Q: The target is a thioredoxin family protein: MHNDSIYNDKICDESTYSTYIHQNGMHHNDIKVLRDHIILANPNLGTAENTDKWWLLGTSGCHLCDIAEQIIMQFQAVQPITYKNVDIADFDESLMMAFATTIPVILTPSKRLNYPFSVMDLQQLLT

The starting binder is a nanobody, numbered sequentially along its chain: EVQLVESGGGLVQPGGSLTLSCAASGFTVSTHLMAWYRQAPGKKRELVAGIITKGRTFYMDSVKGRFTISRDNAKNSVYLQMNSLRAEDTAVYYCATIYNGDYYYSGEPLLLWGQGTLVTVSS

Structure prediction before any mutation:
Amino acid sequence: MHNDSIYNDKICDESTYSTYIHQNGMHHNDIKVLRDHIILANPNLGTAENTDKWWLLGTSGCHLCDIAEQIIMQFQAVQPITYKNVDIADFDESLMMAFATTIPVILTPSKRLNYPFSVMDLQQLLT
Amino acid sequence: EVQLVESGGGLVQPGGSLTLSCAASGFTVSTHLMAWYRQAPGKKRELVAGIITKGRTFYMDSVKGRFTISRDNAKNSVYLQMNSLRAEDTAVYYCATIYNGDYYYSGEPLLLWGQGTLVTVSS
């Protein structure tokens, strides 16, 4: 499967945020800037209802996004987190370039976690 | 047996056009993000264009208006129409998708791509 014509690439030149975060680790200021940019494109996410939730970035028809949501639901059985589905189809071009090849992505108020992840990885988001 | 096979590359003069094709097998293109990347000699691989499952397309700034990504679900294929080609478009072009058929877990990205097709823009 992996060897038929497959490479993995951790570098995304079109997204300064995505490239910076993957190469240099996560910074709270970088996540805040990303979330502020997303709120400009989708102001409802900046409301009290949504600003403290985990945001699951994805889109409809995305198989991996469905799997990621199932993992989050399993985690909800043991931790009282809430999340909001965020459709990247509404993003501007720069956000699309930043996120389209890494969805599904969880953005918390302070952290980013790209799929793949397990329930144990979700636990790390709470620390 | 997931495969992505790129074709359609070649030598073209500045201002010319090429159509790249990507035939996918082992998965359905309409249920996956599909994208084109390129890598010029000595440069990092960069995202050129993509199409998400809902059909929305997106492009890097330098190709916007010149390149068009499209999807043919009946042929399980994706295309990149490249017009007004410039010398800086010279690169190996890769068709790519996000795939995890076996719930493959690691810290590495799940973006998979083929062996590529060479586009050379030269007078």
């Amino acid at each position: 499967m992996h060897n038929d014509s497959i490479y993995n690439d951790k570098i995304c030149d079109e997204s300064t945020y995505s490239t910076y975060i993957h190469q240099n680790g996560m910074h709270h200021n970088d996540i805040k800037v990303l979330r502020d940019h997303i709120i400009l494109a989708n102001p409802n996410l900046g409301t009290a209802e949504n600003t403290d939730k985990w945001w699951l970035l994805g889109t409809s028809g995305c198989h991996l996004c469905d799997i990621a949501e199932q993992i989050i639901m399993q985690f909800q059985a043991v931790q009282p987190i809430t999340y909001k589905n965020v459709d990247i189809a509404d993003f501007d071009e720069s956000l699309m370039m930043a996120f389209a090849t890494t969805i599904p992505v969880i953005l918390t108020p302070s952290k980013r976690l790209n799929y793949p992840f397990s329930v144990m990885d979700l636990q790390q988001l709470l620390t | 047996e997931v495969q992505l096979v790129e074709s359609g590359g070649g030598l073209v003069q500045p201002g010319g056009s090429l159509t790249l094709s990507c035939a996918a097998s082992g998965f359905t293109v309409s249920t996956h993000l599909m994208a084109w990347y390129r890598q010029a000699p000595g440069k990092k691989r960069e995202l050129v264009a993509g199409i998400i499952t809902k059909g929305r397309t997106f492009y890097m700034d330098s190709v916007k208006g010149r390149f068009t990504i499209s999807r043919d679900n009946a042929k399980n294929s994706v295309y990149l129409q490249m017009n007004s080609l410039r010398a800086e478009d010279t690169a190996v072009y890769y068709c790519a998708t996000i795939y995890n058929g076996d719930y493959y877990y690691s810290g590495e990205p799940l973006l998979l791509w083929g062996q590529g097709t060479l586009v050379t823009v030269s007078s």

A: Every structure and outcome here comes from prediction, not from measurement.

Q: What does proline in place of the binder's Ser106, in CDR3, do?

A: Predicted binding is much stronger, and this mutant becomes the running best. Serine only grazes target Pro116, whereas proline rests against target Asp121. The pose shifts, bringing binder Thr31 and His32 against target His63. Proline may stiffen the loop in a favorable shape.

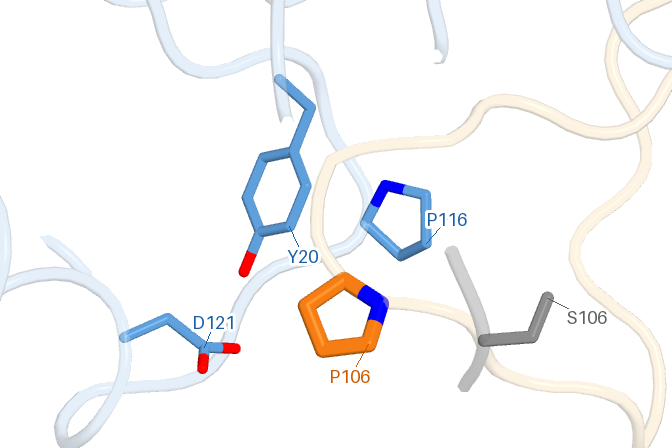
Proline (orange) in place of Ser106 (gray), with target Tyr20, Pro116 and Asp121 (blue). These views use one predicted model apiece and draw its polar contacts as dashes; a bond that most other predictions lack is treated as absent in the text.

Q: And tyrosine in place of nearby Pro109?

A: It is predicted to impair binding severely. Proline lies against target Thr102 and Asn114; tyrosine meets Pro116 instead. Binder Gly107 loses its backbone hydrogen bonds to the target, suggesting that Pro109 helps position the loop.

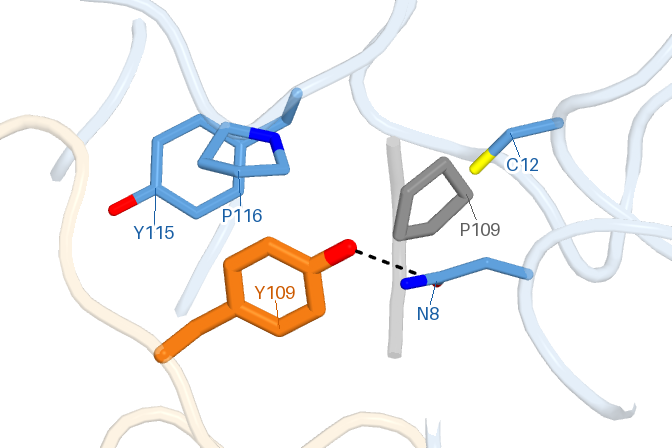
Tyrosine in place of Pro109, with target Tyr115 and Pro116.

Q: What about asparagine in place of CDR2's Lys54, with isoleucine in place of CDR3's Glu108?

A: Predicted affinity is far lower. Asparagine cannot keep lysine's salt bridge to target Asp87, while Glu108 has little contact to lose. No reliable pose emerges, so the cause remains uncertain.

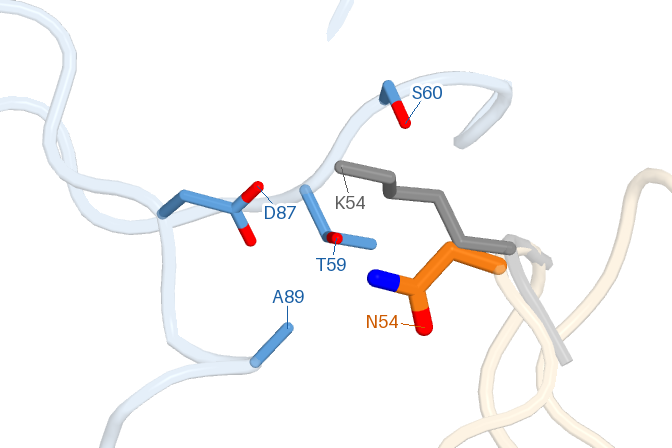
Asparagine in place of Lys54, with target Ser60 and Asp87.

Q: Aspartate in place of Asn100 and threonine in place of Tyr104, both in CDR3?

A: The pair is predicted to be beneficial and joins Pro106 in the running best. Position 100 trades a hydrogen bond with target Tyr115 for packing against Leu64. Threonine gives up tyrosine's contacts with target Pro116, Phe117, Ser118 and Asp121, while binder Tyr99 reaches target Ile6. These contacts do not readily explain the gain.

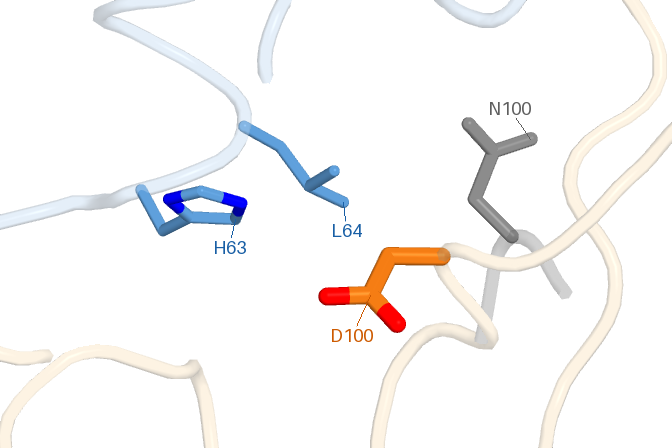
Aspartate in place of Asn100, with target His63 and Leu64.

Q: Histidine in place of Ile98 and isoleucine in place of Gly107, in the same loop?

A: Predicted binding is much weaker. Histidine keeps Ile98's packing and adds hydrogen bonds to the target backbone from Thr101 to Ile103. However, position 107 loses its backbone bonds to target Asn114 and Pro116, perhaps because that close approach needs glycine's small size.

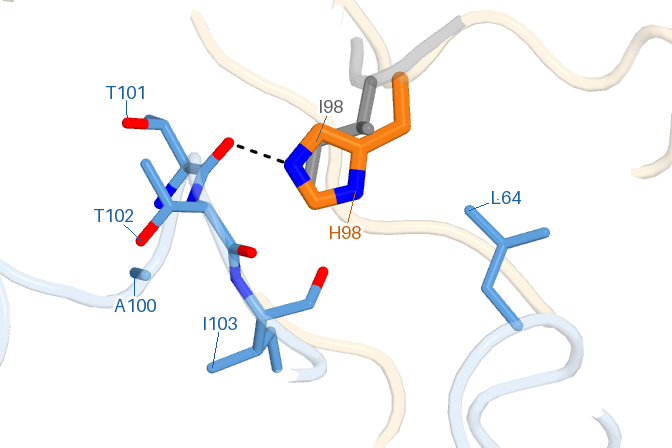
Histidine in place of Ile98, with target Leu64, Thr101, Thr102 and Ile103.

Q: Further along CDR3, leucine in place of Glu108 and tyrosine in place of Leu111?

A: They are predicted to be strongly deleterious. The nanobody docks differently: position 108 leaves target Lys10 for Cys12, His28 and Arg112, and position 111 moves its backbone bond from target Tyr7 to His27.

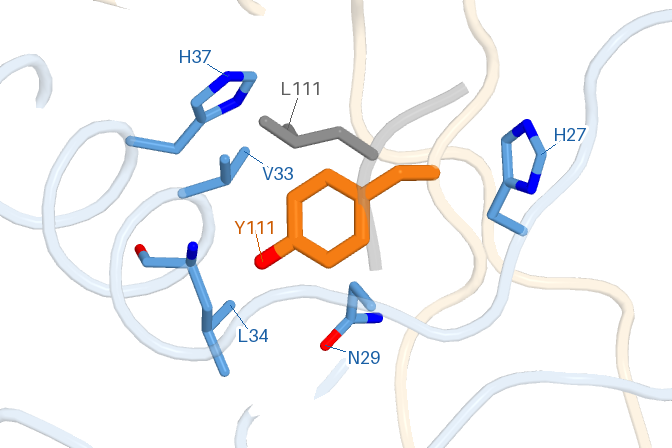
Tyrosine in place of Leu111, with target His27, Val33 and Leu34.

Q: How about leucine in place of CDR2's Tyr59, with arginine in place of Glu108?

A: Predicted affinity is much lower, with no dependable pose. Tyr59 bonds to target Glu93 through its backbone, which leucine could also supply. Arginine might repel target Lys10, but neither substitution is seen alone.

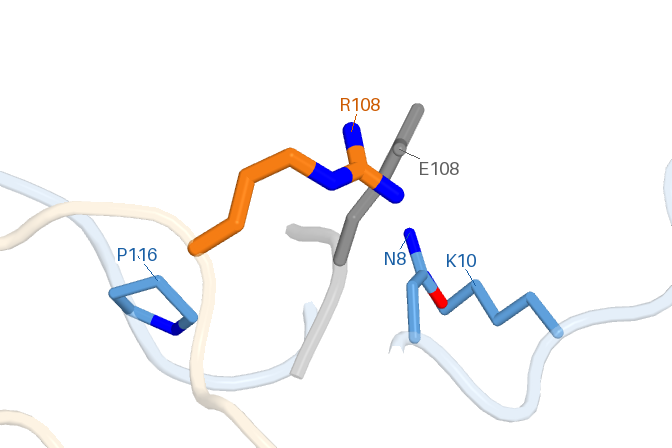
Arginine in place of Glu108, with target Asn8, Lys10 and Pro116.

Q: What does isoleucine in place of Leu33 do in CDR1?

A: It is predicted to diminish binding sharply. Leucine sits against target Ala100 and Thr101; isoleucine ends up by target His37, Leu40 and Leu95 in a different pose. Branching nearer the backbone may fit poorly among the present neighbors.

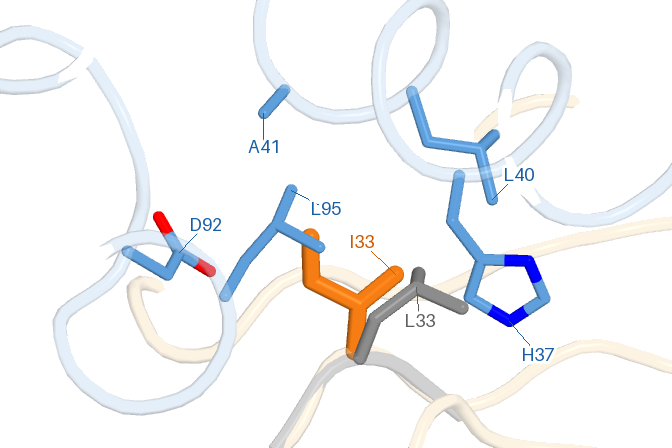
Isoleucine in place of Leu33, with target His37, Leu40 and Leu95.

Q: Phenylalanine in place of Tyr59 and tyrosine in place of Gly107?

A: Predicted binding is far weaker. The binder reorients, losing position 59's bond to target Glu93 and position 107's bonds to target Asn114 and Pro116. This again suggests, without isolating it, that bulk at 107 is unwelcome.

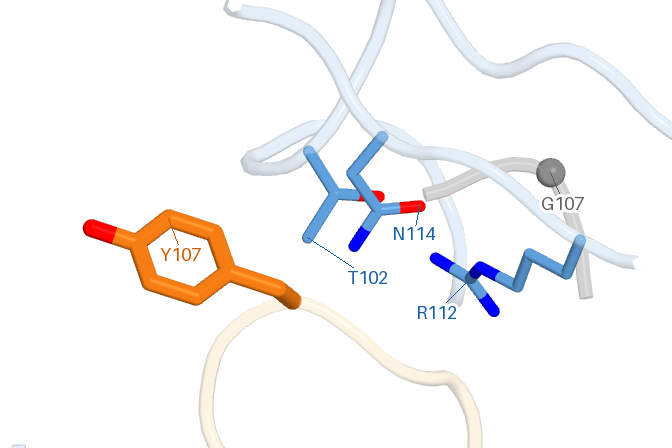
Tyrosine in place of Gly107, with target Thr102, Arg112 and Asn114.

Q: Valine in place of Tyr59, methionine in place of Tyr99 and glutamine in place of Glu108?

A: Together they are predicted to impair binding greatly. The original residues touch target Glu93, Ile6 and Lys10, respectively. The mutant cannot be placed reliably, so which change matters is unclear.

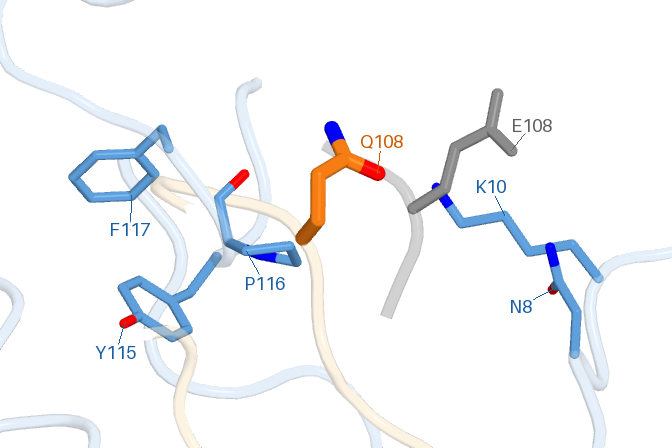
Glutamine in place of Glu108, with target Asn8, Lys10 and Pro116.

Q: Histidine in place of Leu33, phenylalanine in place of Leu110 and histidine in place of Leu112?

A: Predicted affinity is far lower, and the pose is uncertain. Leu33 meets target Ala100 and Thr101, while the CDR3 leucines lie along target Ser5, Ile6 and Asn8. Rigid rings may suit these surfaces less well.

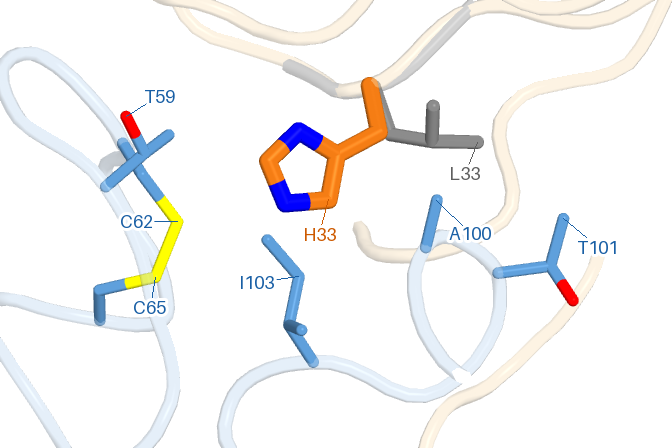
Histidine in place of Leu33, with target Ala100, Thr101 and Ile103.

Q: Within CDR3, phenylalanine in place of Tyr99, and arginine in place of both Asp100 and Tyr105?

A: This mutant is predicted to be highly deleterious. Arg100 hydrogen-bonds to target Tyr115 and Arg105 forms a salt bridge with target Asp4, but position 99 leaves target Ile6, and packing against target Ala89 and Glu93 is reduced. The new polar contacts apparently fail to compensate.

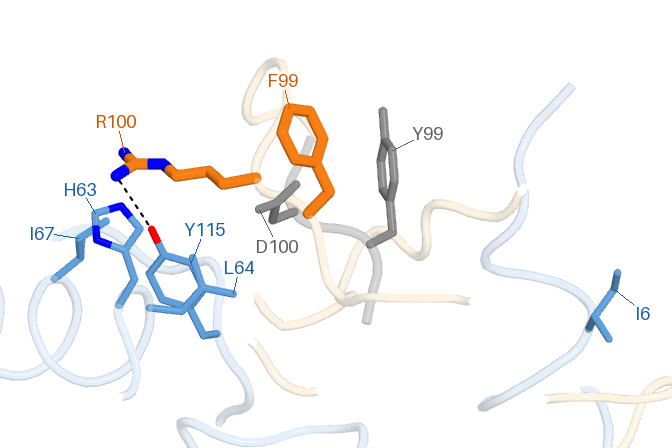
Arginine in place of Asp100 and phenylalanine in place of Tyr99, with target Ile6, Leu64 and Tyr115.

Q: Aspartate in place of Lys54, proline in place of Ile98 and serine in place of Pro106?

A: Predicted binding is much weaker. The salt bridge to target Asp87 disappears, position 98 loses target Leu64 and Thr102, and position 106 loses target Asp121. Undoing the earlier proline substitution probably contributes.

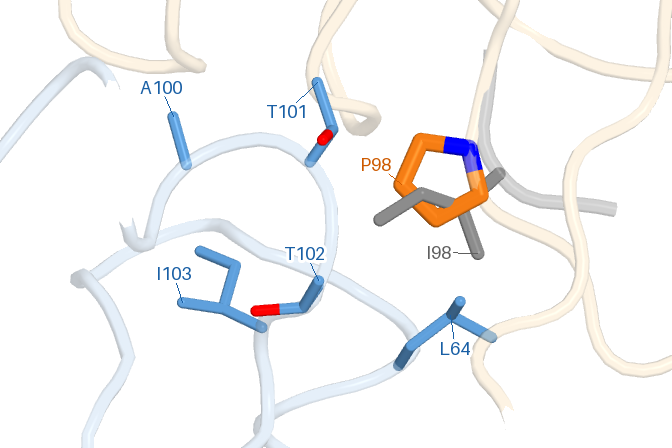
Proline in place of Ile98, with target Leu64, Thr101 and Thr102.

Q: Tryptophan in place of Tyr99 and phenylalanine in place of Leu111?

A: They are predicted to diminish binding greatly. In a different pose, position 99 moves from target Ile6 to Met26, and position 111 from target Tyr7 and Asp9 to His27, Val33 and Leu34. The larger side chains may not fit the earlier arrangement.

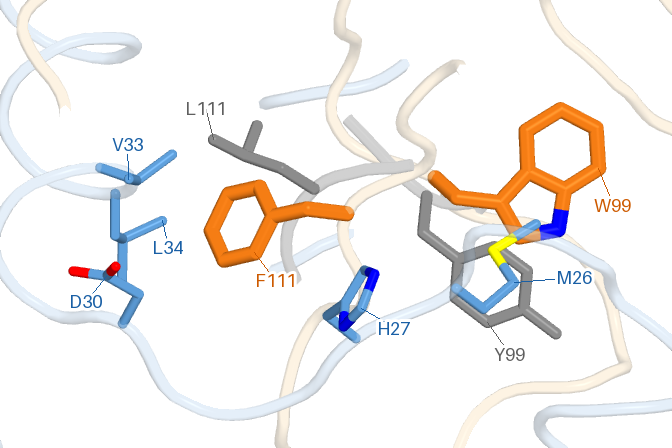
Phenylalanine in place of Leu111 and tryptophan in place of Tyr99, with target Met26, His27 and Val33.

Q: What of aspartate in place of CDR3's Tyr103?

A: Predicted affinity is lower. Tyrosine lies against target Pro116 and Phe117, whereas aspartate turns to target His2. A small, charged side chain is probably a poor match for that nonpolar patch.

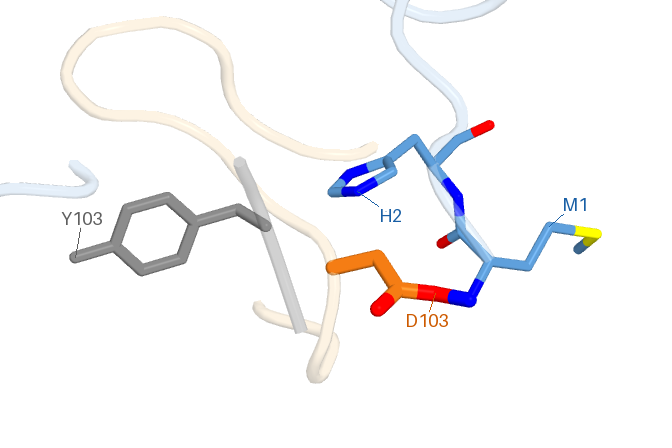
Aspartate in place of Tyr103, with target Met1 and His2.

Q: Phenylalanine in place of both Tyr99 and Leu112, with isoleucine in place of Leu111?

A: The combination is predicted to be strongly deleterious. The original residues line the target's N-terminal stretch at Ser5, Ile6, Tyr7 and Asp9. Without a trustworthy pose, contacts cannot explain the drop.

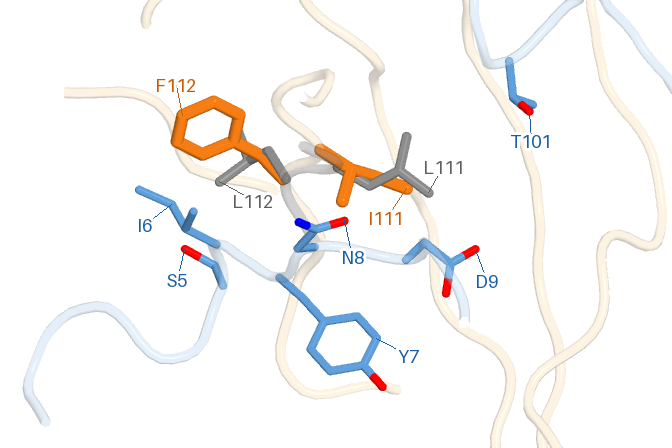
Isoleucine in place of Leu111 and phenylalanine in place of Leu112, with target Ser5, Tyr7 and Asp9.

Q: Isoleucine in place of Leu33, serine in place of Ile98 and asparagine in place of Gly101?

A: These are predicted to improve binding, and all enter the running best. Ile33 keeps target Ala100 and exchanges Thr101 for Ile103. Ser98 trades packing for a hydrogen bond to the backbone of target Thr101, a residue that binder Tyr37 now also bonds to. Asn101, like the glycine, makes no lasting contact, and binder Lys54 loses its salt bridge. Since Ile33 alone is predicted to be deleterious, context matters: perhaps the smaller serine makes room for it.

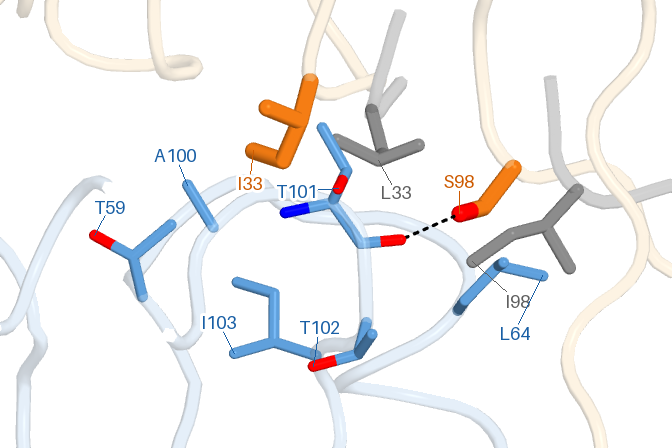
Serine in place of Ile98 and isoleucine in place of Leu33, with target Ala100, Thr101 and Ile103.

Q: Tyrosine in place of Asp102 and glycine in place of Thr104?

A: This CDR3 pair is predicted to be neutral, so the running best stands. Asp102 only brushes target Pro116, and neither Thr104 nor the new residues hold a stable contact, which may explain the tolerance despite a shifted pose.

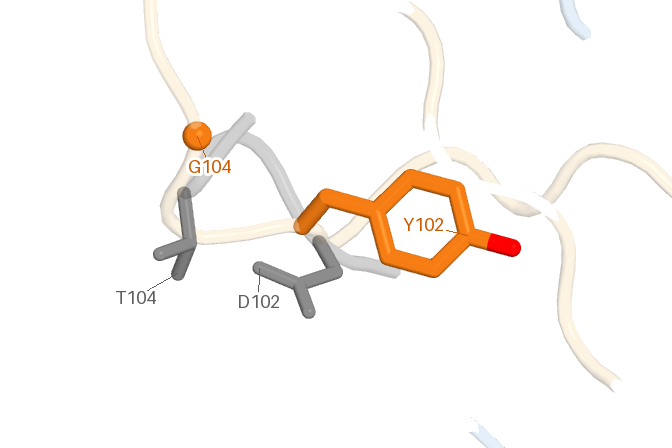
Tyrosine in place of Asp102 and glycine in place of Thr104, with no target residue nearby.

Q: Which design is best overall?

A: It carries Ile33, Ser98, Asp100, Asn101, Thr104 and Pro106, with a confidently modelled interface and much stronger predicted binding than the start: EVQLVESGGGLVQPGGSLTLSCAASGFTVSTHIMAWYRQAPGKKRELVAGIITKGRTFYMDSVKGRFTISRDNAKNSVYLQMNSLRAEDTAVYYCATSYDNDYTYPGEPLLLWGQGTLVTVSS

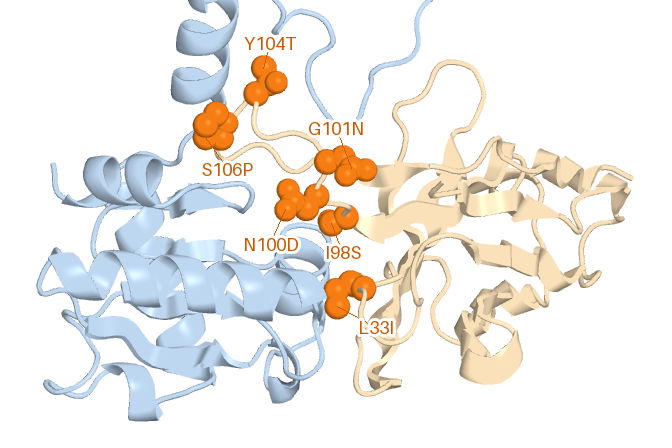
The final complex, with the target pale blue, the binder pale orange and the substituted side chains as orange spheres.

Q: What does this target want from a binder?

A: In CDR3, the predictions favor prolines at 106 and 109, against target Asp121 and Thr102 respectively, with glycine at 107 bonding to the backbone of target Asn114 and Pro116. They prefer tyrosine to aspartate at 103, beside target Pro116. Within combinations, they favor aliphatic Ile33 against target Ala100 and Ile103, small polar Ser98 at target Thr101, and Asp100 by target Leu64 and Tyr115.

CDR2 supplies nonpolar Ile52 and Phe58 around target Met96, while Thr53 and Arg56 hydrogen-bond to the target backbone, though alternatives at these positions are unexplored.

The predictions disfavor Ile33 on its own, and mutants that enlarge Gly107 or replace Tyr59, Tyr99, Glu108 or Leu111, although those substitutions appear only in combinations, leaving their individual effects uncertain.